Mutating a minibinder against elongation factor 1-beta

Target, elongation factor 1-beta from Methanothrix sp.: MPDAIDVKSRATFIPARPVASQDHEVKLMGDAAVRMRVMPESTDVDLEKLAEDIKKAVPSFARMHAIEQKPIAFGLKALIVVTIMDDKGGRSPDEIEEAVRNLPGVESVEVEEVGLI

Starting binder, 77 residues: SRYREYAALLRRLKGGEDPFEHLDEIEAIFRRNGGSEEDERRFQRIILRVYPRPEERPRYSPEFVRLFRAVMEEIAQ

The two are predicted to dock like this:
């Protein structure tokens, strides 16, 4: 079950942290994983091309983590997009959503989950 | 067999089950009965409007069920 929480769990990133300790343990409050479902406007949309366009459209305050194709029904597929952003940076997942929504070939974007990591 | 699956599914949908929770089953029946590209596009248009917007499902569920019934009745002829 892929979601933002699973992106953080079991990550080797956490166990390898230096022990400068709890005063510096703000990483869980510093980053958020944003998972979006992107619906193409038709089955004719080149999903590999759209995935590349999404990567380029992600605003600079966030970074691409993963994109997967997910079958829906009747030949339609969605792109499931996970990005990472600073939870405390004053920016919103809505800005990522908007950037992707404005791309050619996108019918809709829905933020499915925002998880602190 | 397939006729019984079709009739049973349609009764459940008319009884209030959400067709958008049963898309795999509906699609399988459609394809096994030789559904056309034209009808496939009709299903696709509705799905594209409502699938990402769960709050829209009740508005479009009756339309989807009517389309499914109409398509299957036409194929059965």
């Amino acid at each position: 079950m892929p979601d933002a929480i699973d992106v953080k769990s079991r990550a080797t990133f956490i166990p390898a942290r230096p022990v400068a300790s709890q005063d510096h343990e703000v990483k869980l409050m510093g980053d958020a994983a944003v998972r979006m479902r992107v619906m193409p406007e038709s089955t004719d949309v080149d999903l590999e091309k759209l995935a590349e366009d999404i990567k380029k459209a992600v605003p600079s305050f966030a970074r691409m983590h993963a994109i997967e194709q997910k079958p829906i029904a009747f030949g339609l597929k969605a792109l499931i997009v996970v990005t990472i952003m600073d939870d405390k940076g004053g920016r919103s997942p809505d800005e990522i959503e908007e950037a992707v929504r404005n791309l050619p070939g996108v019918e809709s974007v829905e933020v499915e989950e925002v998880g602190l990591i | 067999s397939r006729y019984r699956e079709y009739a049973a599914l349609l009764r459940r949908l008319k009884g209030g089950e959400d067709p958008f929770e049963h898309l795999d089953e509906i699609e399988a029946i459609f394809r096994r009965n030789g559904g056309s590209e034209e009808d496939e596009r009709r299903f696709q248009r509705i799905i594209l409007r409502v699938y990402p917007r769960p709050e829209e499902r009740p508005r479009y569920s009756p339309e989807f069920v009517r389309l499914f019934r109409a398509v299957m009745e036409e194929i059965a002829q």

The site on the target comprised strand residues Arg37, Met39, Pro40, Ile72, Ala73, Leu76, Glu107 and Ser108, together with loop residues Glu41 to Asp44, Phe74 and Gly75. The starting binder met it with helices 2 and 3. All structures and outcomes here were computed, with each predicted complex scored at its interface, and none was measured. Each step was compared with the parent, the best design up to that point.

Step 1 made Glu27→Asp in binder helix 2, and the modelled interface deteriorated sharply. Glu27 had rested against target Ala73 and Phe74 and hydrogen-bonded to the Phe74 backbone. The variant could not be placed reliably. Aspartate keeps the charge but is a methylene shorter, a change this particular parent apparently could not accommodate.

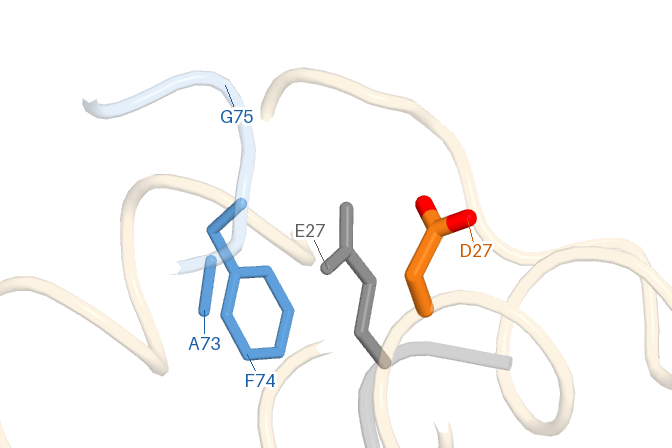
Glu27→Asp overlaid on the parent's pose, with the old side chain gray, the new one orange, and target Ala73, Phe74 and Gly75 blue. In every panel, a dashed line is a polar contact in that particular model; a bond that most other predictions lack is treated as absent in the text.

Step 2 combined Gln44→Asn and Pro52→Ala in helix 3 and ranked higher, becoming the parent. Asn44 kept glutamine's hydrogen bond to the target Phe74 backbone but gave up its packing on Leu76. Ala52 only grazed target Ser108, where proline had packed, and binder Ile26 lost contact with Phe74. These losses do not explain the gain. A shorter amide may hold the bond with less flexibility, or alanine may suit the helix better, but neither was tested alone.

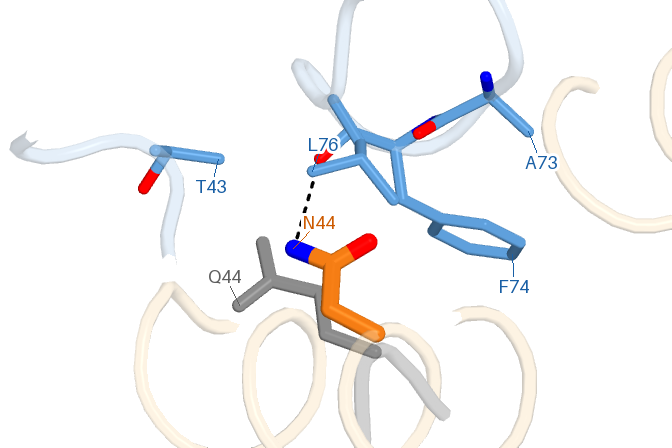
Gln44→Asn with target Thr43, Ala73, Phe74 and Leu76.

In step 3, Ile47→His in helix 3 was computed to be strongly unfavorable. Isoleucine had lain against target Phe74 and Leu76, whereas the histidine variant gave no dependable complex. A polar, flat ring probably fits poorly between these nonpolar side chains.

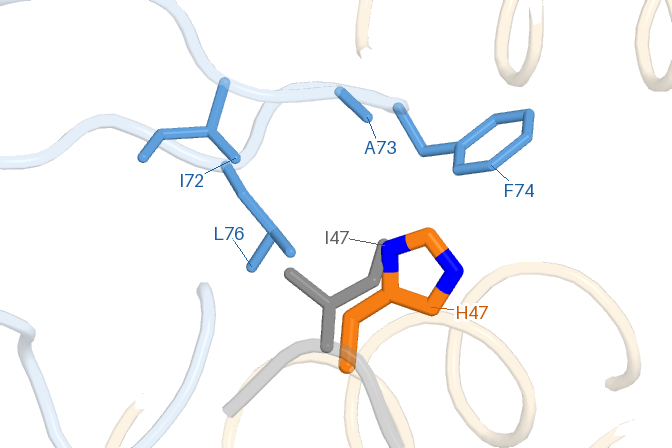
Ile47→His with target Ile72, Ala73, Phe74 and Leu76.

Step 4, Leu23→Ala in helix 2, was far inferior by the score. Leucine had covered target Ala73, and without it the binder's position became uncertain. Because Ala73 offers only a methyl group, the binder likely has to supply the reach for this hydrophobic contact.

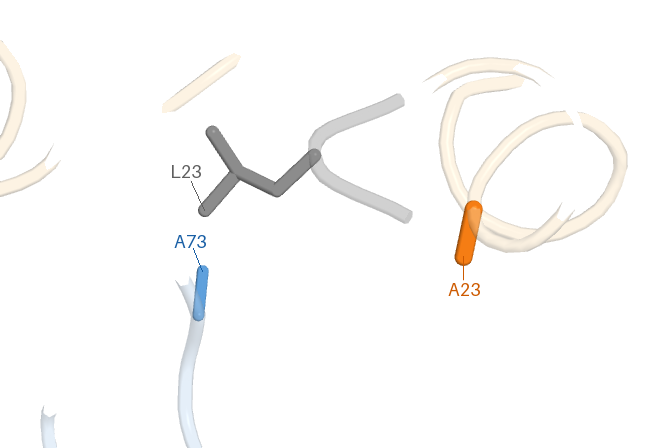
Leu23→Ala overlaid on the parent's pose, beside target Ala73.

Step 5 paired Glu27→Tyr with Pro54→Tyr and ranked much lower. Glu27 had bonded to the target Phe74 backbone, while Pro54, in a binder loop, had merely brushed target Glu110. No trustworthy arrangement emerged, and either bulky ring could have been responsible.

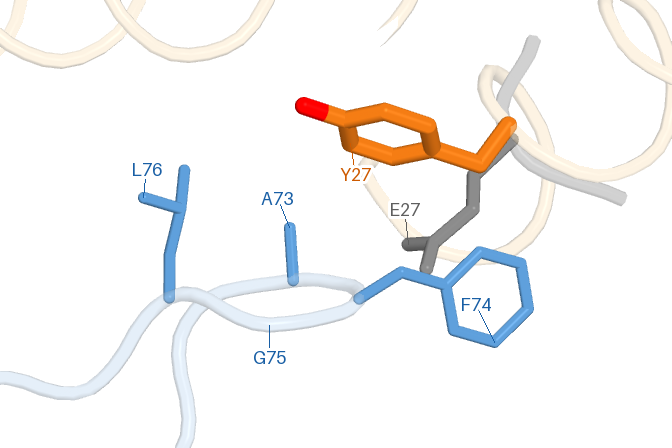
Glu27→Tyr with target Ala73, Phe74, Gly75 and Leu76.

With Glu40→Trp in step 6, the modelled interface deteriorated badly. Glu40, in helix 3, had packed against target Phe74, and the variant found no convincing placement. An indole might seem a natural partner for phenylalanine, but binder side chains already surrounded that ring, and there may have been no room.

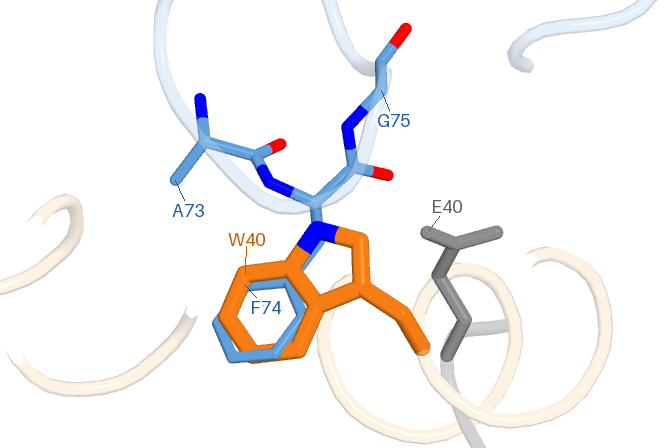
Glu40→Trp overlaid on the parent's pose, near target Ala73, Phe74 and Gly75.

Step 7 tried Glu27→Tyr alone and again ranked far lower. A complex in which glutamate touched target Ala73 and Phe74 gave way to an unreliable one, so this mutation was sufficient for a drop like that of step 5. Tyrosine probably crowds the loop and cannot reproduce the carboxylate's backbone bond.

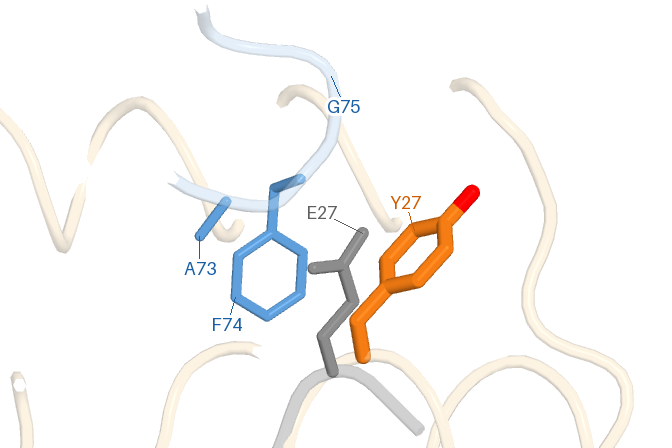
Glu27→Tyr overlaid on the parent's pose, near target Ala73, Phe74 and Gly75.

Step 8 returned to Glu27→Asp, and the modelled interface improved, giving a new parent. Asp27 retained the backbone bond and packing with target Phe74, though not the Ala73 contact. Binder Asn44 now reached Leu76, and Phe64 of helix 4 reached Phe74. The shorter acid may have let the loop settle closer. This was the same mutation as in step 1, so its effect evidently depended on having Asn44, Ala52 or both.

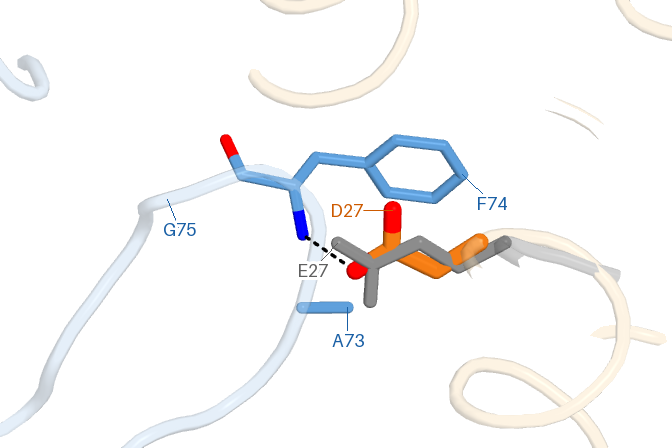
Glu27→Asp with target Ala73, Phe74 and Gly75.

Step 9, Glu5→Ala with Tyr6→Ala, left the ranking essentially unchanged and was not kept. Neither helix 1 position made sustained contact with the target before or after, which probably explains why trimming them mattered so little.

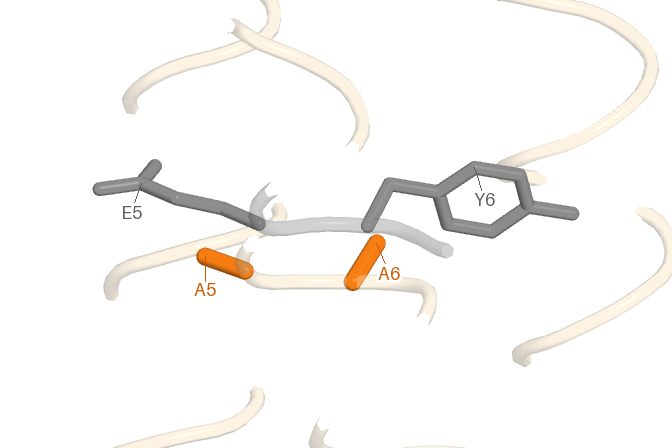
Glu5→Ala and Tyr6→Ala, with no target residue close enough to draw.

In step 10, Leu23→Val, Phe30→Tyr and Glu40→Ser were together computed to be highly unfavorable. Binder Leu23 had contacted target Ala73, and Phe30 and Glu40 had flanked Phe74. The variant's placement was unresolved. Shorter side chains at 23 and 40 could leave gaps, and a hydroxyl at 30 could be awkward to bury, but their shares are unknown.

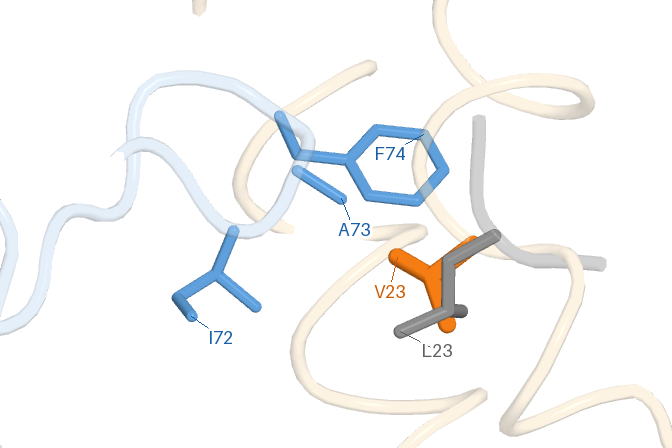
Leu23→Val overlaid on the parent's pose, near target Ile72, Ala73 and Phe74.

Step 11 made Asp27→Glu and Phe43→Val, and the design ranked much lower. Glu27 kept the backbone bond and regained target Ala73, and Val43 in helix 3 still touched Phe74, as phenylalanine had. However, binder Ile47 and Phe64 both lost Phe74, suggesting a looser pocket around the ring. The small valine may have contributed, but the pair also undid step 8.

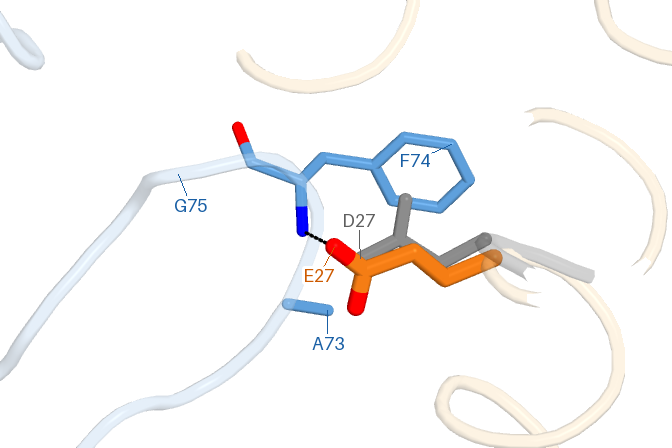
Asp27→Glu with target Ala73, Phe74 and Gly75.

Step 12 brought in Arg31→Lys, Arg41→Asn and Phe43→Leu, which were about level by the score, so the parent stayed. Leu43 took over the packing on target Phe74, suggesting that a sizeable aliphatic group can serve there. Lys31, like arginine, only skimmed the loop. Position 41 exchanged a faint contact with target Asp44 for a hydrogen bond to Thr43, while binder Leu23 lost Ala73. Gains and losses may have cancelled.

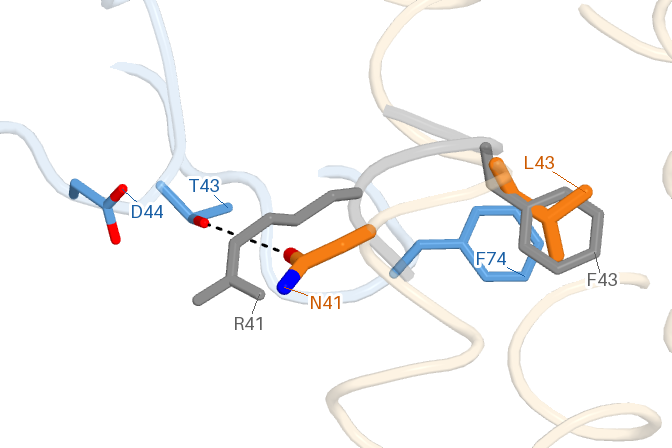
Phe43→Leu and Arg41→Asn with target Thr43, Asp44 and Phe74.

Step 13 introduced Asp27→Leu, Arg31→Leu and Ala52→Leu, and the modelled interface deteriorated severely. No credible complex resulted. Leucine cannot form Asp27's side-chain bond to the target Phe74 backbone, which is one plausible cause. Arg31 had only brushed Phe74 and Gly75, and Ala52 only Glu107 and Ser108, yet leucine could have been disruptive at either position too.

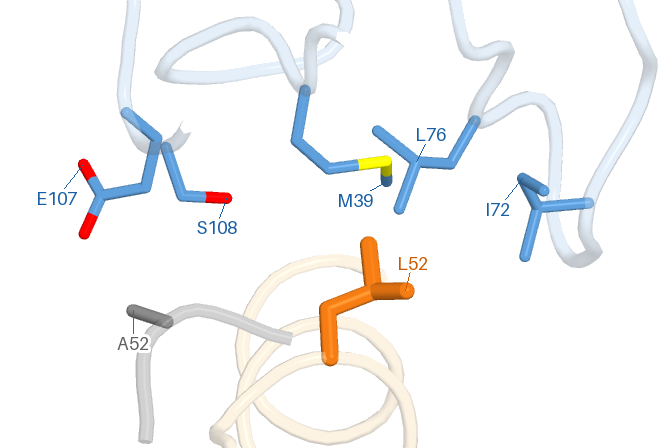
Ala52→Leu overlaid on the parent's pose, near target Met39, Ile72, Leu76, Glu107 and Ser108.

Step 14, Ile26→Ala in helix 2, was computed to be neutral and was not carried forward. Isoleucine was touching target Phe74 again in this parent, and alanine did so as well. The extra carbons apparently added little.

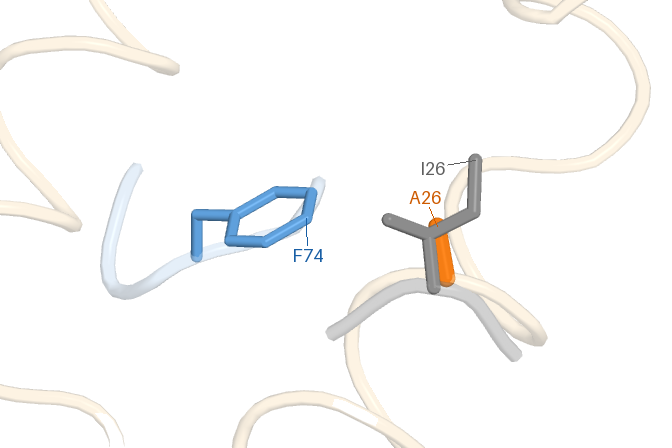
Ile26→Ala beside target Phe74.

In step 15, Lys14→Glu ranked about the same, leaving the parent in place. Neither side chain at this helix 1 position engaged the target consistently, so the reversed charge presumably lay too far away to matter.

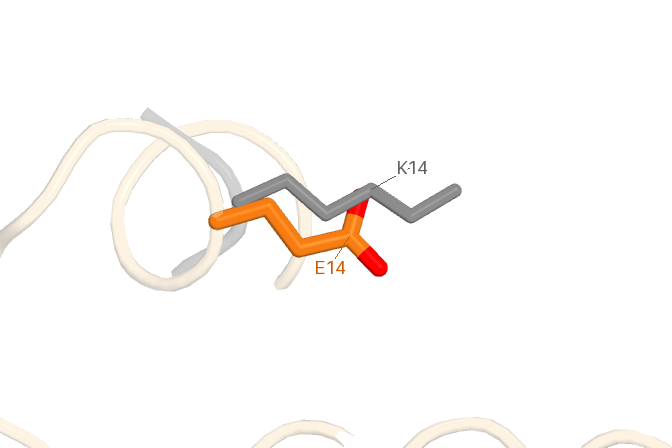
Lys14→Glu, with no target residue close enough to draw.

Step 16 combined Tyr3→Phe, Ile26→Ala and Pro62→Arg, proved superior by the score, and became the parent. Ala26 kept the contact with target Phe74, while positions 3 and 62, in helices 1 and 4, had no lasting target contact in either form. Binder Ile47 lost Phe74, Leu48 lost Glu107 and Tyr51 lost Ile72, although Arg41 now formed a salt bridge with target Asp44. The contacts give no clear explanation. Since Ile26→Ala alone had been neutral, the other mutations or the combination may have acted through the binder's fold.

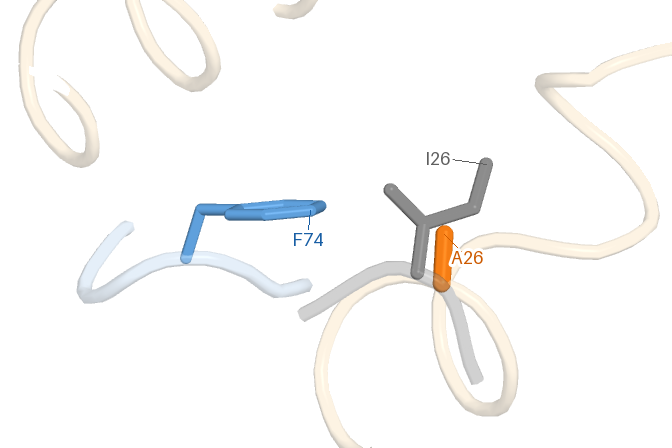
Ile26→Ala beside target Phe74.

Step 17, with Asp27→Trp, Arg41→Asp and Tyr51→Phe, was computed to be very unfavorable. Trp27 still packed against target Ala73 and Phe74 but lacked the backbone bond. Asp41 lost the salt bridge to target Asp44, which it would tend to repel, and only grazed Thr43. Phe51 preserved tyrosine's contacts with target Arg37 and Met39 and added Ile72. The lost polar interactions are the likelier causes, though no mutation was isolated.

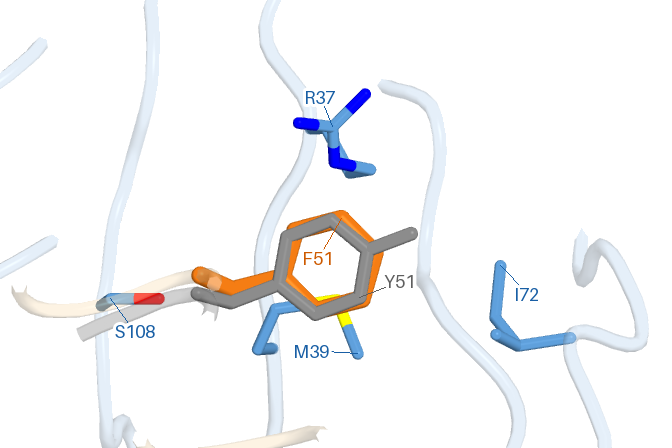
Tyr51→Phe with target Arg37, Met39, Ile72 and Ser108.

The best design was that of step 16, carrying Tyr3→Phe, Ile26→Ala, Glu27→Asp, Gln44→Asn, Pro52→Ala and Pro62→Arg. It ranked far above the start, and its interface was predicted with confidence.

Final binder: SRFREYAALLRRLKGGEDPFEHLDEADAIFRRNGGSEEDERRFNRIILRVYARPEERPRYSREFVRLFRAVMEEIAQ

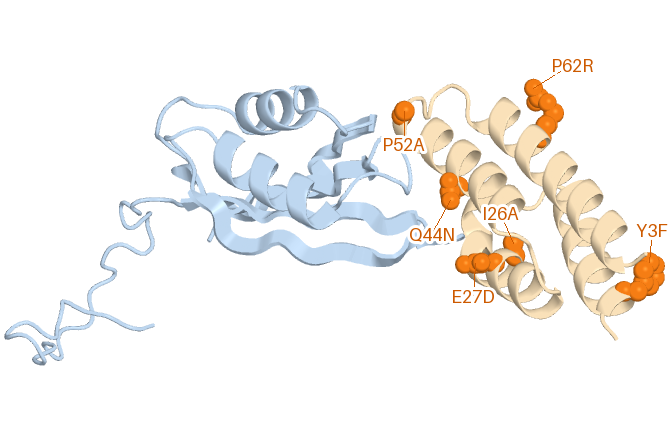
The final complex, with the target pale blue, the binder pale orange, and side chains that differ from the start as orange spheres.

For this target, the predictions favor a binder that encloses the Phe74 side chain and hydrogen-bonds to its backbone. Binder Asp27 and Asn44 supplied those bonds, with aspartate preferred only once Asn44 and Ala52 were present. Ala26, Phe30, Glu40, Phe43 and Phe64 lined the pocket. Alanine sufficed at 26, and leucine was tolerated at 43 alongside other mutations.

Around that pocket, the predictions favor hydrophobic side chains with enough reach: binder Leu23 on target Ala73, Ile47 on Leu76, Leu48 on Met39, Pro40 and Leu76, and the Tyr51 ring on Arg37 and Met39. At the rim, Arg41 complemented target Asp44, although a variant carrying asparagine there held level in an earlier parent. The helix 1 positions tried appeared permissive.

The predictions argue against bulky or nonpolar residues at 27, tryptophan at 40, histidine at 47 and shortening Leu23. Valine at 43, aspartate at 41 and leucine at 52 are less certain liabilities, having appeared only alongside other mutations.